The target is an ACT domain-containing protein from Nitrososphaerota.

Target sequence: MSRRRLLVRLSNSYEAVLKLLLFAKQGRISLRELHLKSDDDEISAEMVVEAPPEKVDWFVKKASGSPIVIECRSLE

Starting antibody Fv, numbered sequentially along each chain: VH: QVQLVQSGAEVKKPGSSVKVSCKASGGSFNDYFIIWVRQAPGQGLEWMGRILPYYGATNYAQKFQGRVTITADKSTTTAYMELSSLRSEDTAVYYCARSGSFENSLVMADWGQGTLVTVSS VL: DIQMTQSPSTLSASVGDRVTITCRASQSIYSKLAWYQQKPGKAPKLLIYKASNLQSGVPSRFSGSGSGTEFTLTISSLQPDDFATYYCQQYLEIGVTFGQGTKLEIK

The predicted pose of the binder on its target:
Amino acid sequence: MSRRRLLVRLSNSYEAVLKLLLFAKQGRISLRELHLKSDDDEISAEMVVEAPPEKVDWFVKKASGSPIVIECRSLE
Amino acid sequence: QVQLVQSGAEVKKPGSSVKVSCKASGGSFNDYFIIWVRQAPGQGLEWMGRILPYYGATNYAQKFQGRVTITADKSTTTAYMELSSLRSEDTAVYYCARSGSFENSLVMADWGQGTLVTVSS
Amino acid sequence: DIQMTQSPSTLSASVGDRVTITCRASQSIYSKLAWYQQKPGKAPKLLIYKASNLQSGVPSRFSGSGSGTEFTLTISSLQPDDFATYYCQQYLEIGVTFGQGTKLEIK
């Protein structure tokens, strides 16, 4: 178990945020913090998660493969 | 300084496949997208897809979905683009590029030299 | 698809001239626009991103402006090295598209 910070850029839609959360639920990722900011063209999310490194890697790969997720990266 | 070196030109028959390589050196490979773009003779640029090498995550343009496969080998810092079921209209120069920073991950900051693929019977 | 239309298709100019190239998007792309320079036989080179931010190593005579649907690339004093084809690119979301190009030729 490690605490990881993720930076996510999403299409500007509620559907993108919902899908991001569904991926976290599917991966059984413990979500500690979620900070969302919307501007005219994108939603940015900063996530603090707690999970084994392999589950975090799975989540980043899953999210990054979705057409409504512009980018998802693990910081640190 | 990032350098992207692509494999050499290829001549292919319709219905076959081509696999173009893109070796990165002089910079980070894992944390930036490798993007594939093509340019038919005398034409503009066309985005094909991208990969984030550390995770193996890919996105493909709808036009190429089902025909293109993009992969990466982290140990050799090399990305690959394979295009199957080739047609004459696939004749083009194929470029790889490395993305910009996080905010600009759909922008092509550094480019390979290009690989000419000619499809003819 | 977001269509990108450049004007003019061809532009003739002399060294020292101020030139402007226009790019129009079929819908608002906010400031998600990049400009590239391409010389014959060479790969494109990124000049400008986010409509107005100059890429590292690009001469300051290049500048970009605009937002929404209309964008311009300006070269304040044309140099011999600037004769090339210029492309705009929208990157609002995955599925980026390019303009058809503007060829800048020596007069």
């Amino acid at each position: 178990m490690s605490r990881r910070r993720l930076l996510v850029r999403l299409s500007n839609s509620y559907e993108a945020v919902l899908k991001l959360l569904l991926f976290a639920k599917q991966g059984r990722i413990s979500l500690r913090e979620l900070h969302l900011k919307s501007d005219d063209d994108e939603i940015s999310a900063e996530m603090v998660v707690e999970a084994p490194p392999e589950k975090v890697d799975w989540f980043v790969k899953k999210a990054s493969g979705s057409p409504i997720v512009i980018e998802c990266r693990s910081l640190e | 300084q990032v350098q992207l070196v692509q494999s050499g030109a290829e001549v292919k028959k319709p219905g076959s496949s081509v696999k173009v390589s893109c070796k990165a050196s002089g910079g980070s490979f894992n944390d930036y997208f490798i993007i594939w773009v093509r340019q038919a003779p005398g034409q503009g640029l066309e985005w094909m897809g991208r990969i984030l090498p550390y995770y193996g995550a890919t996105n493909y343009a709808q036009k190429f979905q089902g025909r293109v496969t993009i992969t990466a080998d982290k140990s050799t810092t090399t990305a690959y683009m394979e295009l199957s079921s080739l047609r004459s209209e696939d004749t083009a120069v194929y470029y790889c590029a490395r993305s910009g920073s996080f905010e600009n991950s759909l922008v092509m900051a550094d480019w390979g030299q290009g690989t000419l693929v000619t499809v003819s019977s | 698809d977001i269509q990108m239309t450049q004007s003019p298709s061809t532009l003739s100019a002399s060294v020292g001239d101020r030139v402007t190239i226009t790019c129009r998007a079929s819908q608002s792309i906010y400031s998600k626009l990049a400009w590239y320079q391409q010389k014959p036989g060479k790969a494109p080179k990124l000049l400008i991103y986010k409509a107005s931010n100059l890429q590292s190593g690009v001469p300051s005579r290049f500048s970009g402006s605009g937002s929404g649907t209309e964008f311009t690339l300006t070269i304040s004093s044309l140099q011999p090295d600037d004769f090339a084809t210029y492309y705009c690119q929208q990157y609002l979301e995955i599925g980026v598209t390019f303009g058809q190009g503007t060829k800048l030729e020596i007069k």

All structures and binding outcomes here are computed predictions, not measurements.

Round 1 introduces heavy-chain A57->K/F102->Y, and the variant is predicted to bind far worse than the starting design, which remains the template. Heavy-chain A57 originally rests against target K61 and S64, while F102, in CDR-H3, lies across target L7, R9, E71 and R73. The variant cannot be placed reliably. A lysine beside target K61 may bring crowding and repulsion, but its effect cannot be separated from the tyrosine's.

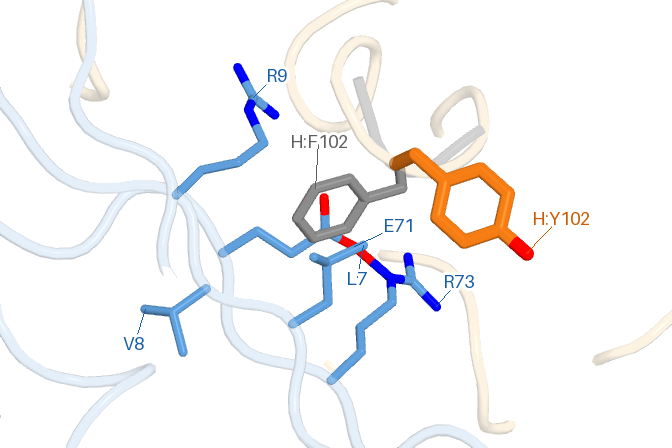
Heavy-chain F102->Y, overlaid on the template's pose, with the old side chain gray, the new one orange and target L7, V8, R9, E71 and R73 blue. The close-ups each come from a single predicted structure, whose polar contacts are dashed; the text follows the consensus of the predictions, so the two can differ.

Round 2 pairs heavy-chain E103->K with light-chain E93->Q and scores above the template, replacing it. Heavy-chain residue 103 hydrogen-bonds to target R9 through its backbone with either side chain, and light-chain residue 93 gives up a marginal contact with target S11. Elsewhere, hydrogen bonds to target R9 and D40 and a salt bridge to D41 disappear, so the contacts do not explain the gain.

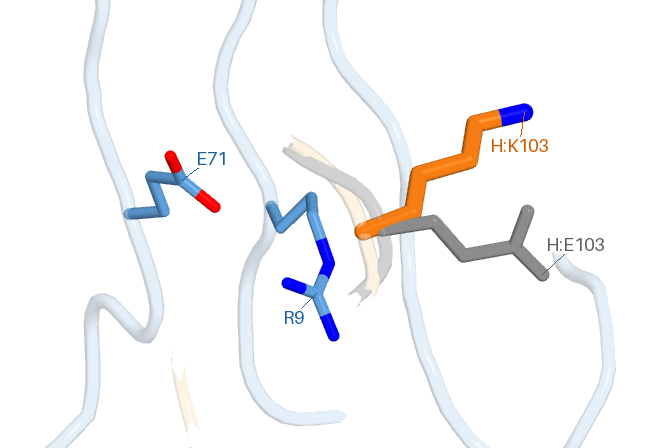
Heavy-chain E103->K beside target R9 and E71.

In round 3, heavy-chain N59->T/K103->E with light-chain I94->V is computed to be favorable, and all three mutations carry forward. In CDR-H2, heavy-chain N59 hydrogen-bonds to the target backbone at S64 and G65; threonine keeps the G65 bond and adds packing against P67, plausibly through its methyl group. The shorter light-chain V94 holds target P67 but loses I70, and the restored heavy-chain E103 keeps the backbone bond to target R9. Heavy-chain R50 gains a bond to the backbone of target V69, and the hydrogen bonds lost in round 2 return.

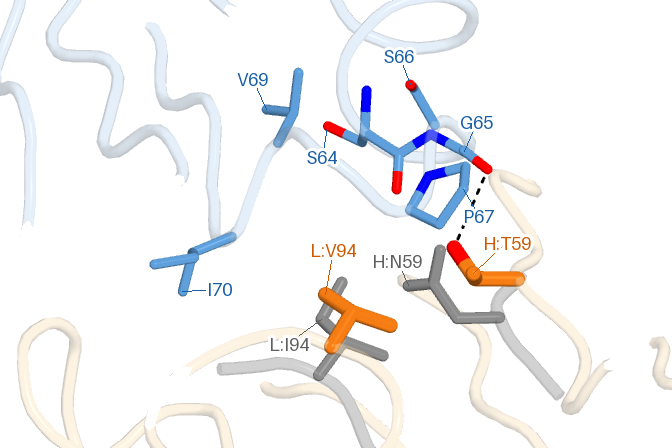
Heavy-chain N59->T and light-chain I94->V near target S64, G65, P67 and I70.

Round 4, heavy-chain F33->L with light-chain L92->I, gives a much poorer predicted binder and is discarded. In the template, heavy-chain F33 leans on target E71 and light-chain L92 on target D41. Both replacements remain hydrophobic, suggesting that shape matters at one or both sites, although there is no dependable pose to confirm this.

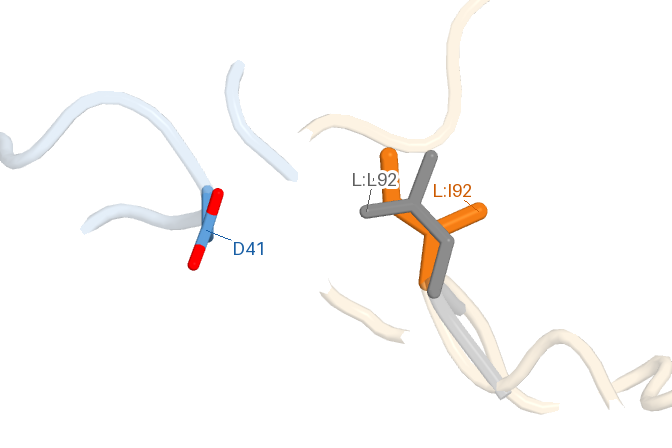
Light-chain L92->I next to target D41.

Round 5 combines heavy-chain N104->R/S105->Y with light-chain K32->W and is predicted to be strongly deleterious. Beforehand, heavy-chain S105 hydrogen-bonds to target R9 and E71, and light-chain K32 forms salt bridges with target D41 and E42. The new arrangement is uncertain, but tryptophan cannot supply those salt bridges, tyrosine may overfill the serine's space, and arginine may repel target R9.

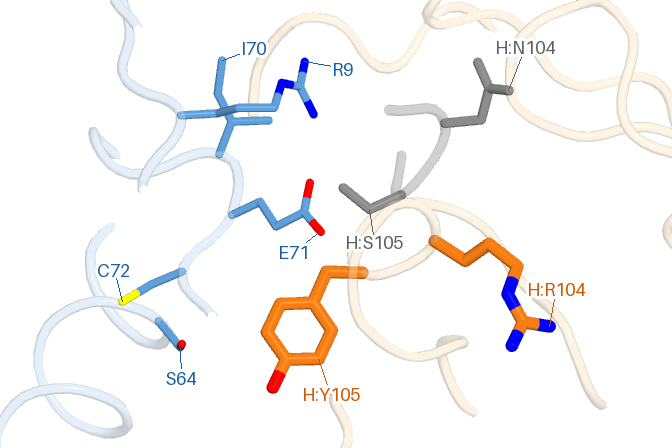
Heavy-chain N104->R/S105->Y with target R9, I70 and E71.

In round 6, heavy-chain S28->N/T59->N scores below the template. Heavy-chain position 28 makes no lasting target contact in either form. N59 trades packing on target P67 for a bond to the S64 backbone, and heavy-chain R50 loses its bond to target V69, making position 59 the likelier cause.

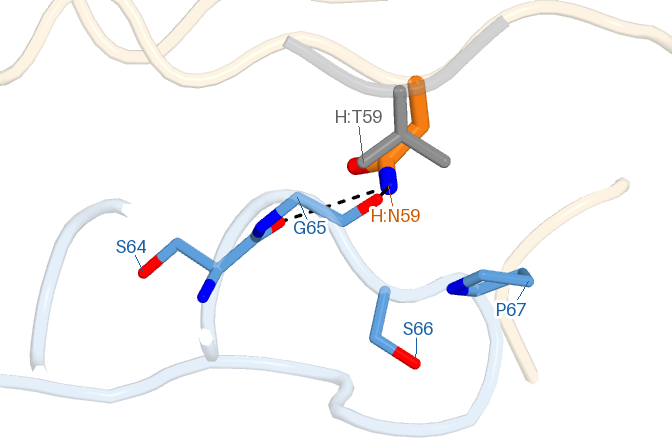
Heavy-chain T59->N along target S64, G65, S66 and P67.

Round 7 brings heavy-chain M108->F and light-chain G95->E, which together are predicted to be beneficial and enter the template. Neither CDR3 position engages the target consistently, before or after, yet light-chain V94 now reaches target I70. The mutations may act indirectly by adjusting the loops, and neither can be credited alone.

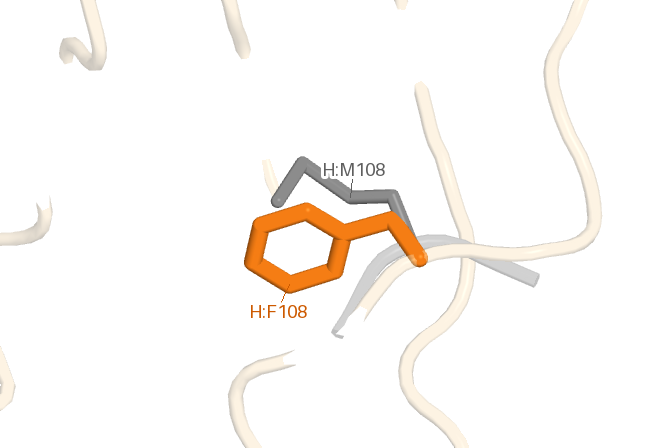
Heavy-chain M108->F, with no target residue near enough to show.

Round 8, heavy-chain F33->M/Y55->F, is predicted to bind far worse than this new template. Heavy-chain Y55, in CDR-H2, lies against the target helix at D57, V60 and K61, whereas F33 now only grazes target S64, I70 and E71. No trustworthy pose emerges; losing the hydroxyl at 55, the ring at 33 or both could be responsible.

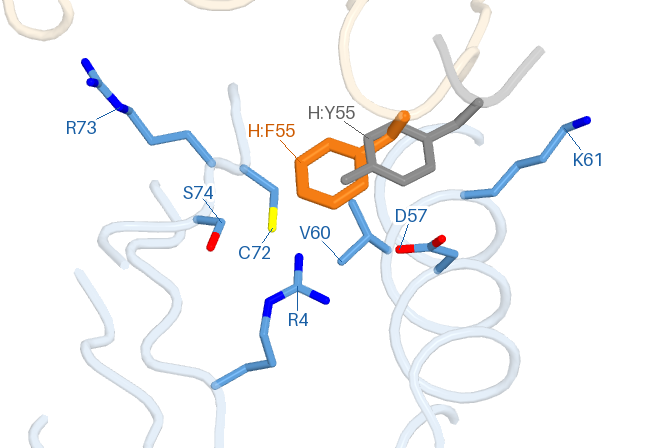
Heavy-chain Y55->F facing target D57, V60, K61 and S74.

Round 9 tests heavy-chain Y55->W/L106->D, computed to be highly unfavorable. The template's heavy-chain L106 makes a hydrophobic contact with target I70, for which a charged aspartate is ill suited. Tryptophan may also be too bulky against the helix, although the variant's contacts remain unresolved.

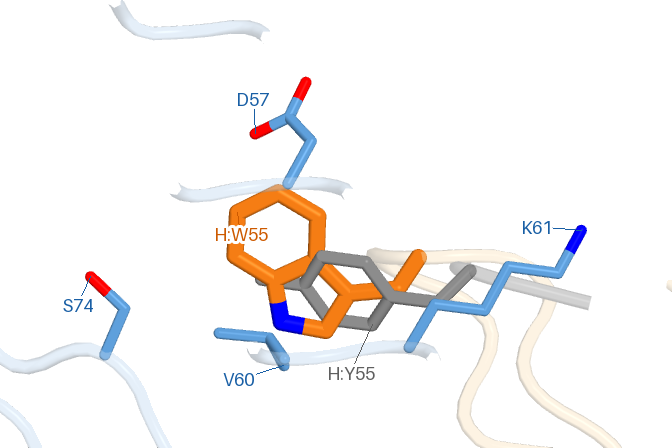
Heavy-chain Y55->W with target D57, V60, K61 and S74.

With heavy-chain Y55->L/S101->T, round 10 scores far below the template. Leucine retains the packing on target D57, V60 and K61 and adds a backbone hydrogen bond to K61, while heavy-chain T101 begins to brush target E71 and R73. These contacts do not account for the decline, though an aliphatic side chain may fit the helix less well than tyrosine.

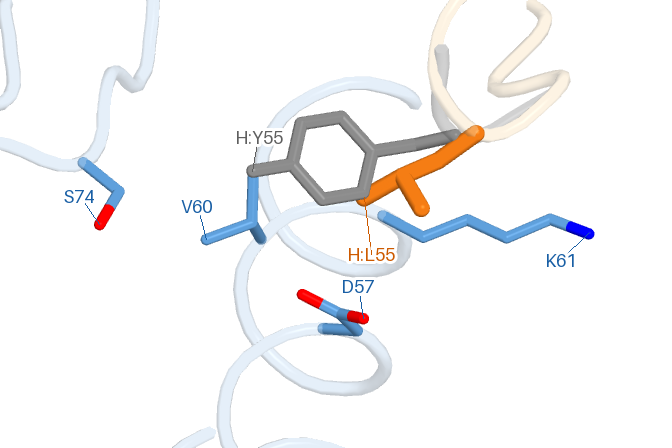
Heavy-chain Y55->L beside target D57, V60, K61 and S74.

Round 11, heavy-chain L52->F/Y55->N, yields a far poorer predicted binder. The small, polar asparagine only skims target V60, K61 and S64, and heavy-chain residue 52 exchanges a faint contact with target S64 for one with C72. Heavy-chain A57 also loses target K61, and light-chain V94 loses target I70, so reduced packing is a plausible explanation.

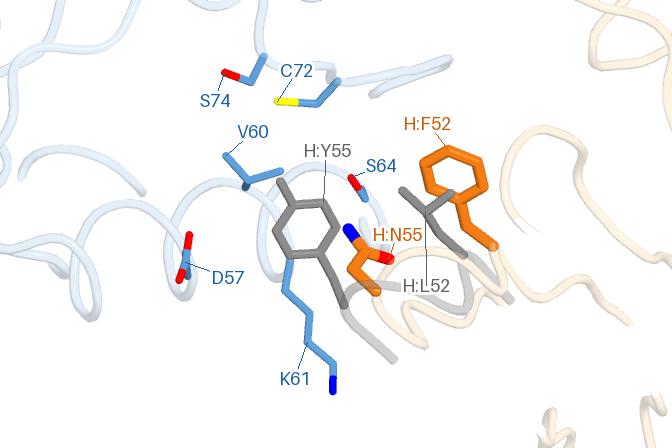
Heavy-chain L52->F/Y55->N near target V60, K61, S64 and C72.

In round 12, heavy-chain D31->S/A57->I/S105->D is predicted to be severely deleterious. Heavy-chain D31 has no persistent contact in the template, but A57 sits against target K61 and S64, and S105 hydrogen-bonds to target R9. The variant has no reliable pose. As in rounds 1 and 5, enlarging these small residues may cause crowding, even though aspartate could in principle pair with arginine.

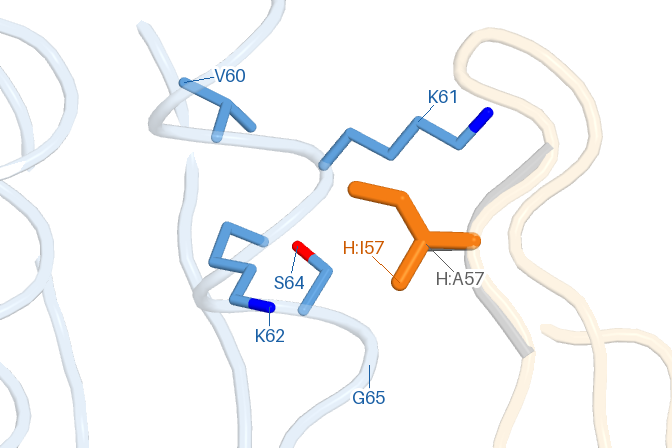
Heavy-chain A57->I, overlaid on the template's pose, with target V60, K61, S64 and G65.

Round 13 applies heavy-chain T59->N/E103->K and light-chain V94->I, reversing round 3, and is predicted to bind much worse. Light-chain residue 94 keeps target P67 and I70, and heavy-chain residue 103 stays peripheral. Heavy-chain N59 retains the bond to target G65 but loses P67, while the bonds from heavy-chain R50 to target V69 and light-chain Y30 to target D40 vanish. With rounds 3 and 6, this suggests a preference for threonine at heavy-chain 59.

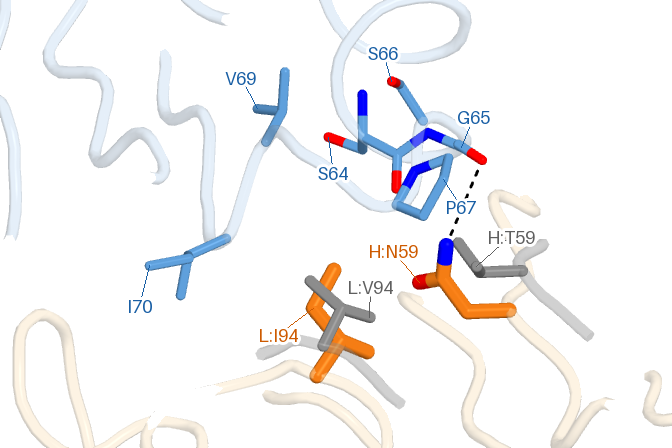
Heavy-chain T59->N and light-chain V94->I near target G65, P67, V69 and I70.

Round 14, heavy-chain F33->S/R50->L, is computed to be very unfavorable. Heavy-chain R50 donates hydrogen bonds to the target backbone at V69 and I70, which a leucine side chain cannot do. Serine also removes an aromatic ring that lightly touches the target, and without a credible pose the loss cannot be assigned to either mutation.

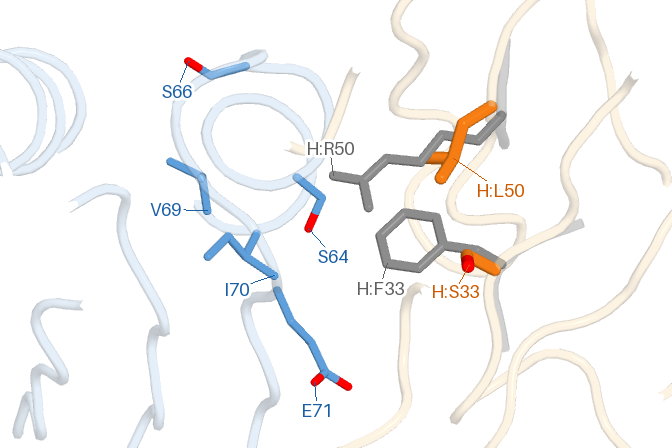
Heavy-chain F33->S/R50->L, overlaid on the template's pose, with target S64, V69, I70 and E71.

Round 15 introduces heavy-chain D31->P/T58->G and scores far below the template. Heavy-chain position 31 still lacks a stable contact, position 58 still just reaches target G65, and heavy-chain F102 even gains a backbone bond to target E71. The contacts offer no explanation, but proline's rigidity or glycine's flexibility could disturb the loops.

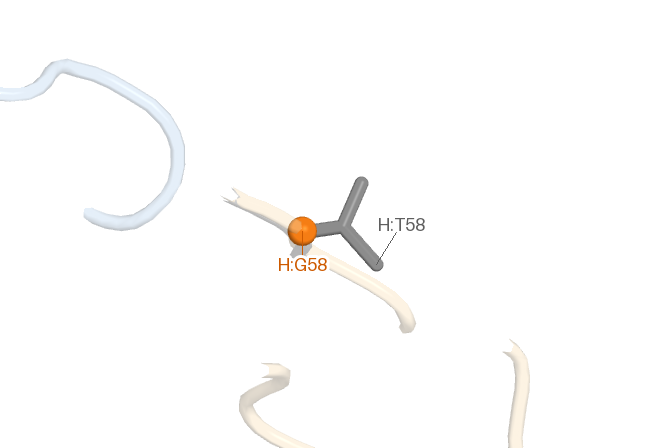
Heavy-chain T58->G, with no target residue close enough to draw.

The best design is the template from round 7, carrying heavy-chain N59->T/M108->F and light-chain E93->Q/I94->V/G95->E. It is predicted to bind far better than the starting design, with a confidently modelled interface.

Final sequence: VH: QVQLVQSGAEVKKPGSSVKVSCKASGGSFNDYFIIWVRQAPGQGLEWMGRILPYYGATTYAQKFQGRVTITADKSTTTAYMELSSLRSEDTAVYYCARSGSFENSLVFADWGQGTLVTVSS VL: DIQMTQSPSTLSASVGDRVTITCRASQSIYSKLAWYQQKPGKAPKLLIYKASNLQSGVPSRFSGSGSGTEFTLTISSLQPDDFATYYCQQYLQVEVTFGQGTKLEIK

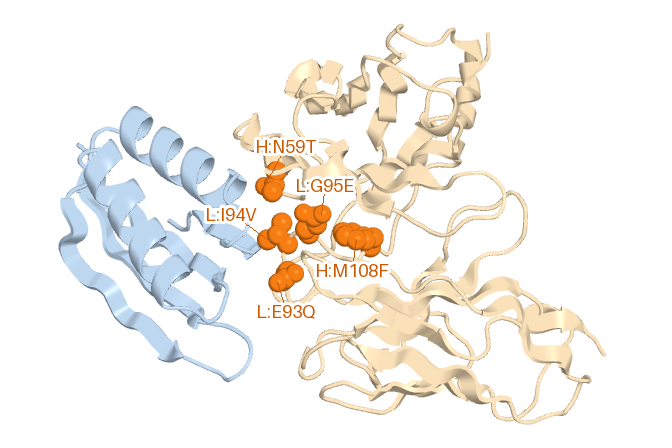
The final complex, with the target pale blue, the binder pale orange and side chains that differ from the start as orange spheres.

The predictions favor tyrosine at heavy-chain 55 and a small alanine at 57 against the target helix. Along target G65 to I70, they favor heavy-chain R50 and T59 as hydrogen-bond partners for the backbone, with nonpolar packing from heavy-chain T59 and L106 and light-chain V94. Aromatic F102 and small, polar S105 in the heavy chain meet target R73 and R9. The acidic target loop from D40 to E42 is matched by a positive light-chain K32, with Y30 and L92 packing alongside. Heavy-chain F108 and light-chain E95 are favored as a pair without steady target contact.

Because no mutation is tested alone, each preference is an inference. Within that limit, the predictions argue against replacing heavy-chain F33, R50 or Y55, enlarging heavy-chain A57 or S105, placing a charge at heavy-chain 106, or removing the charge of light-chain K32.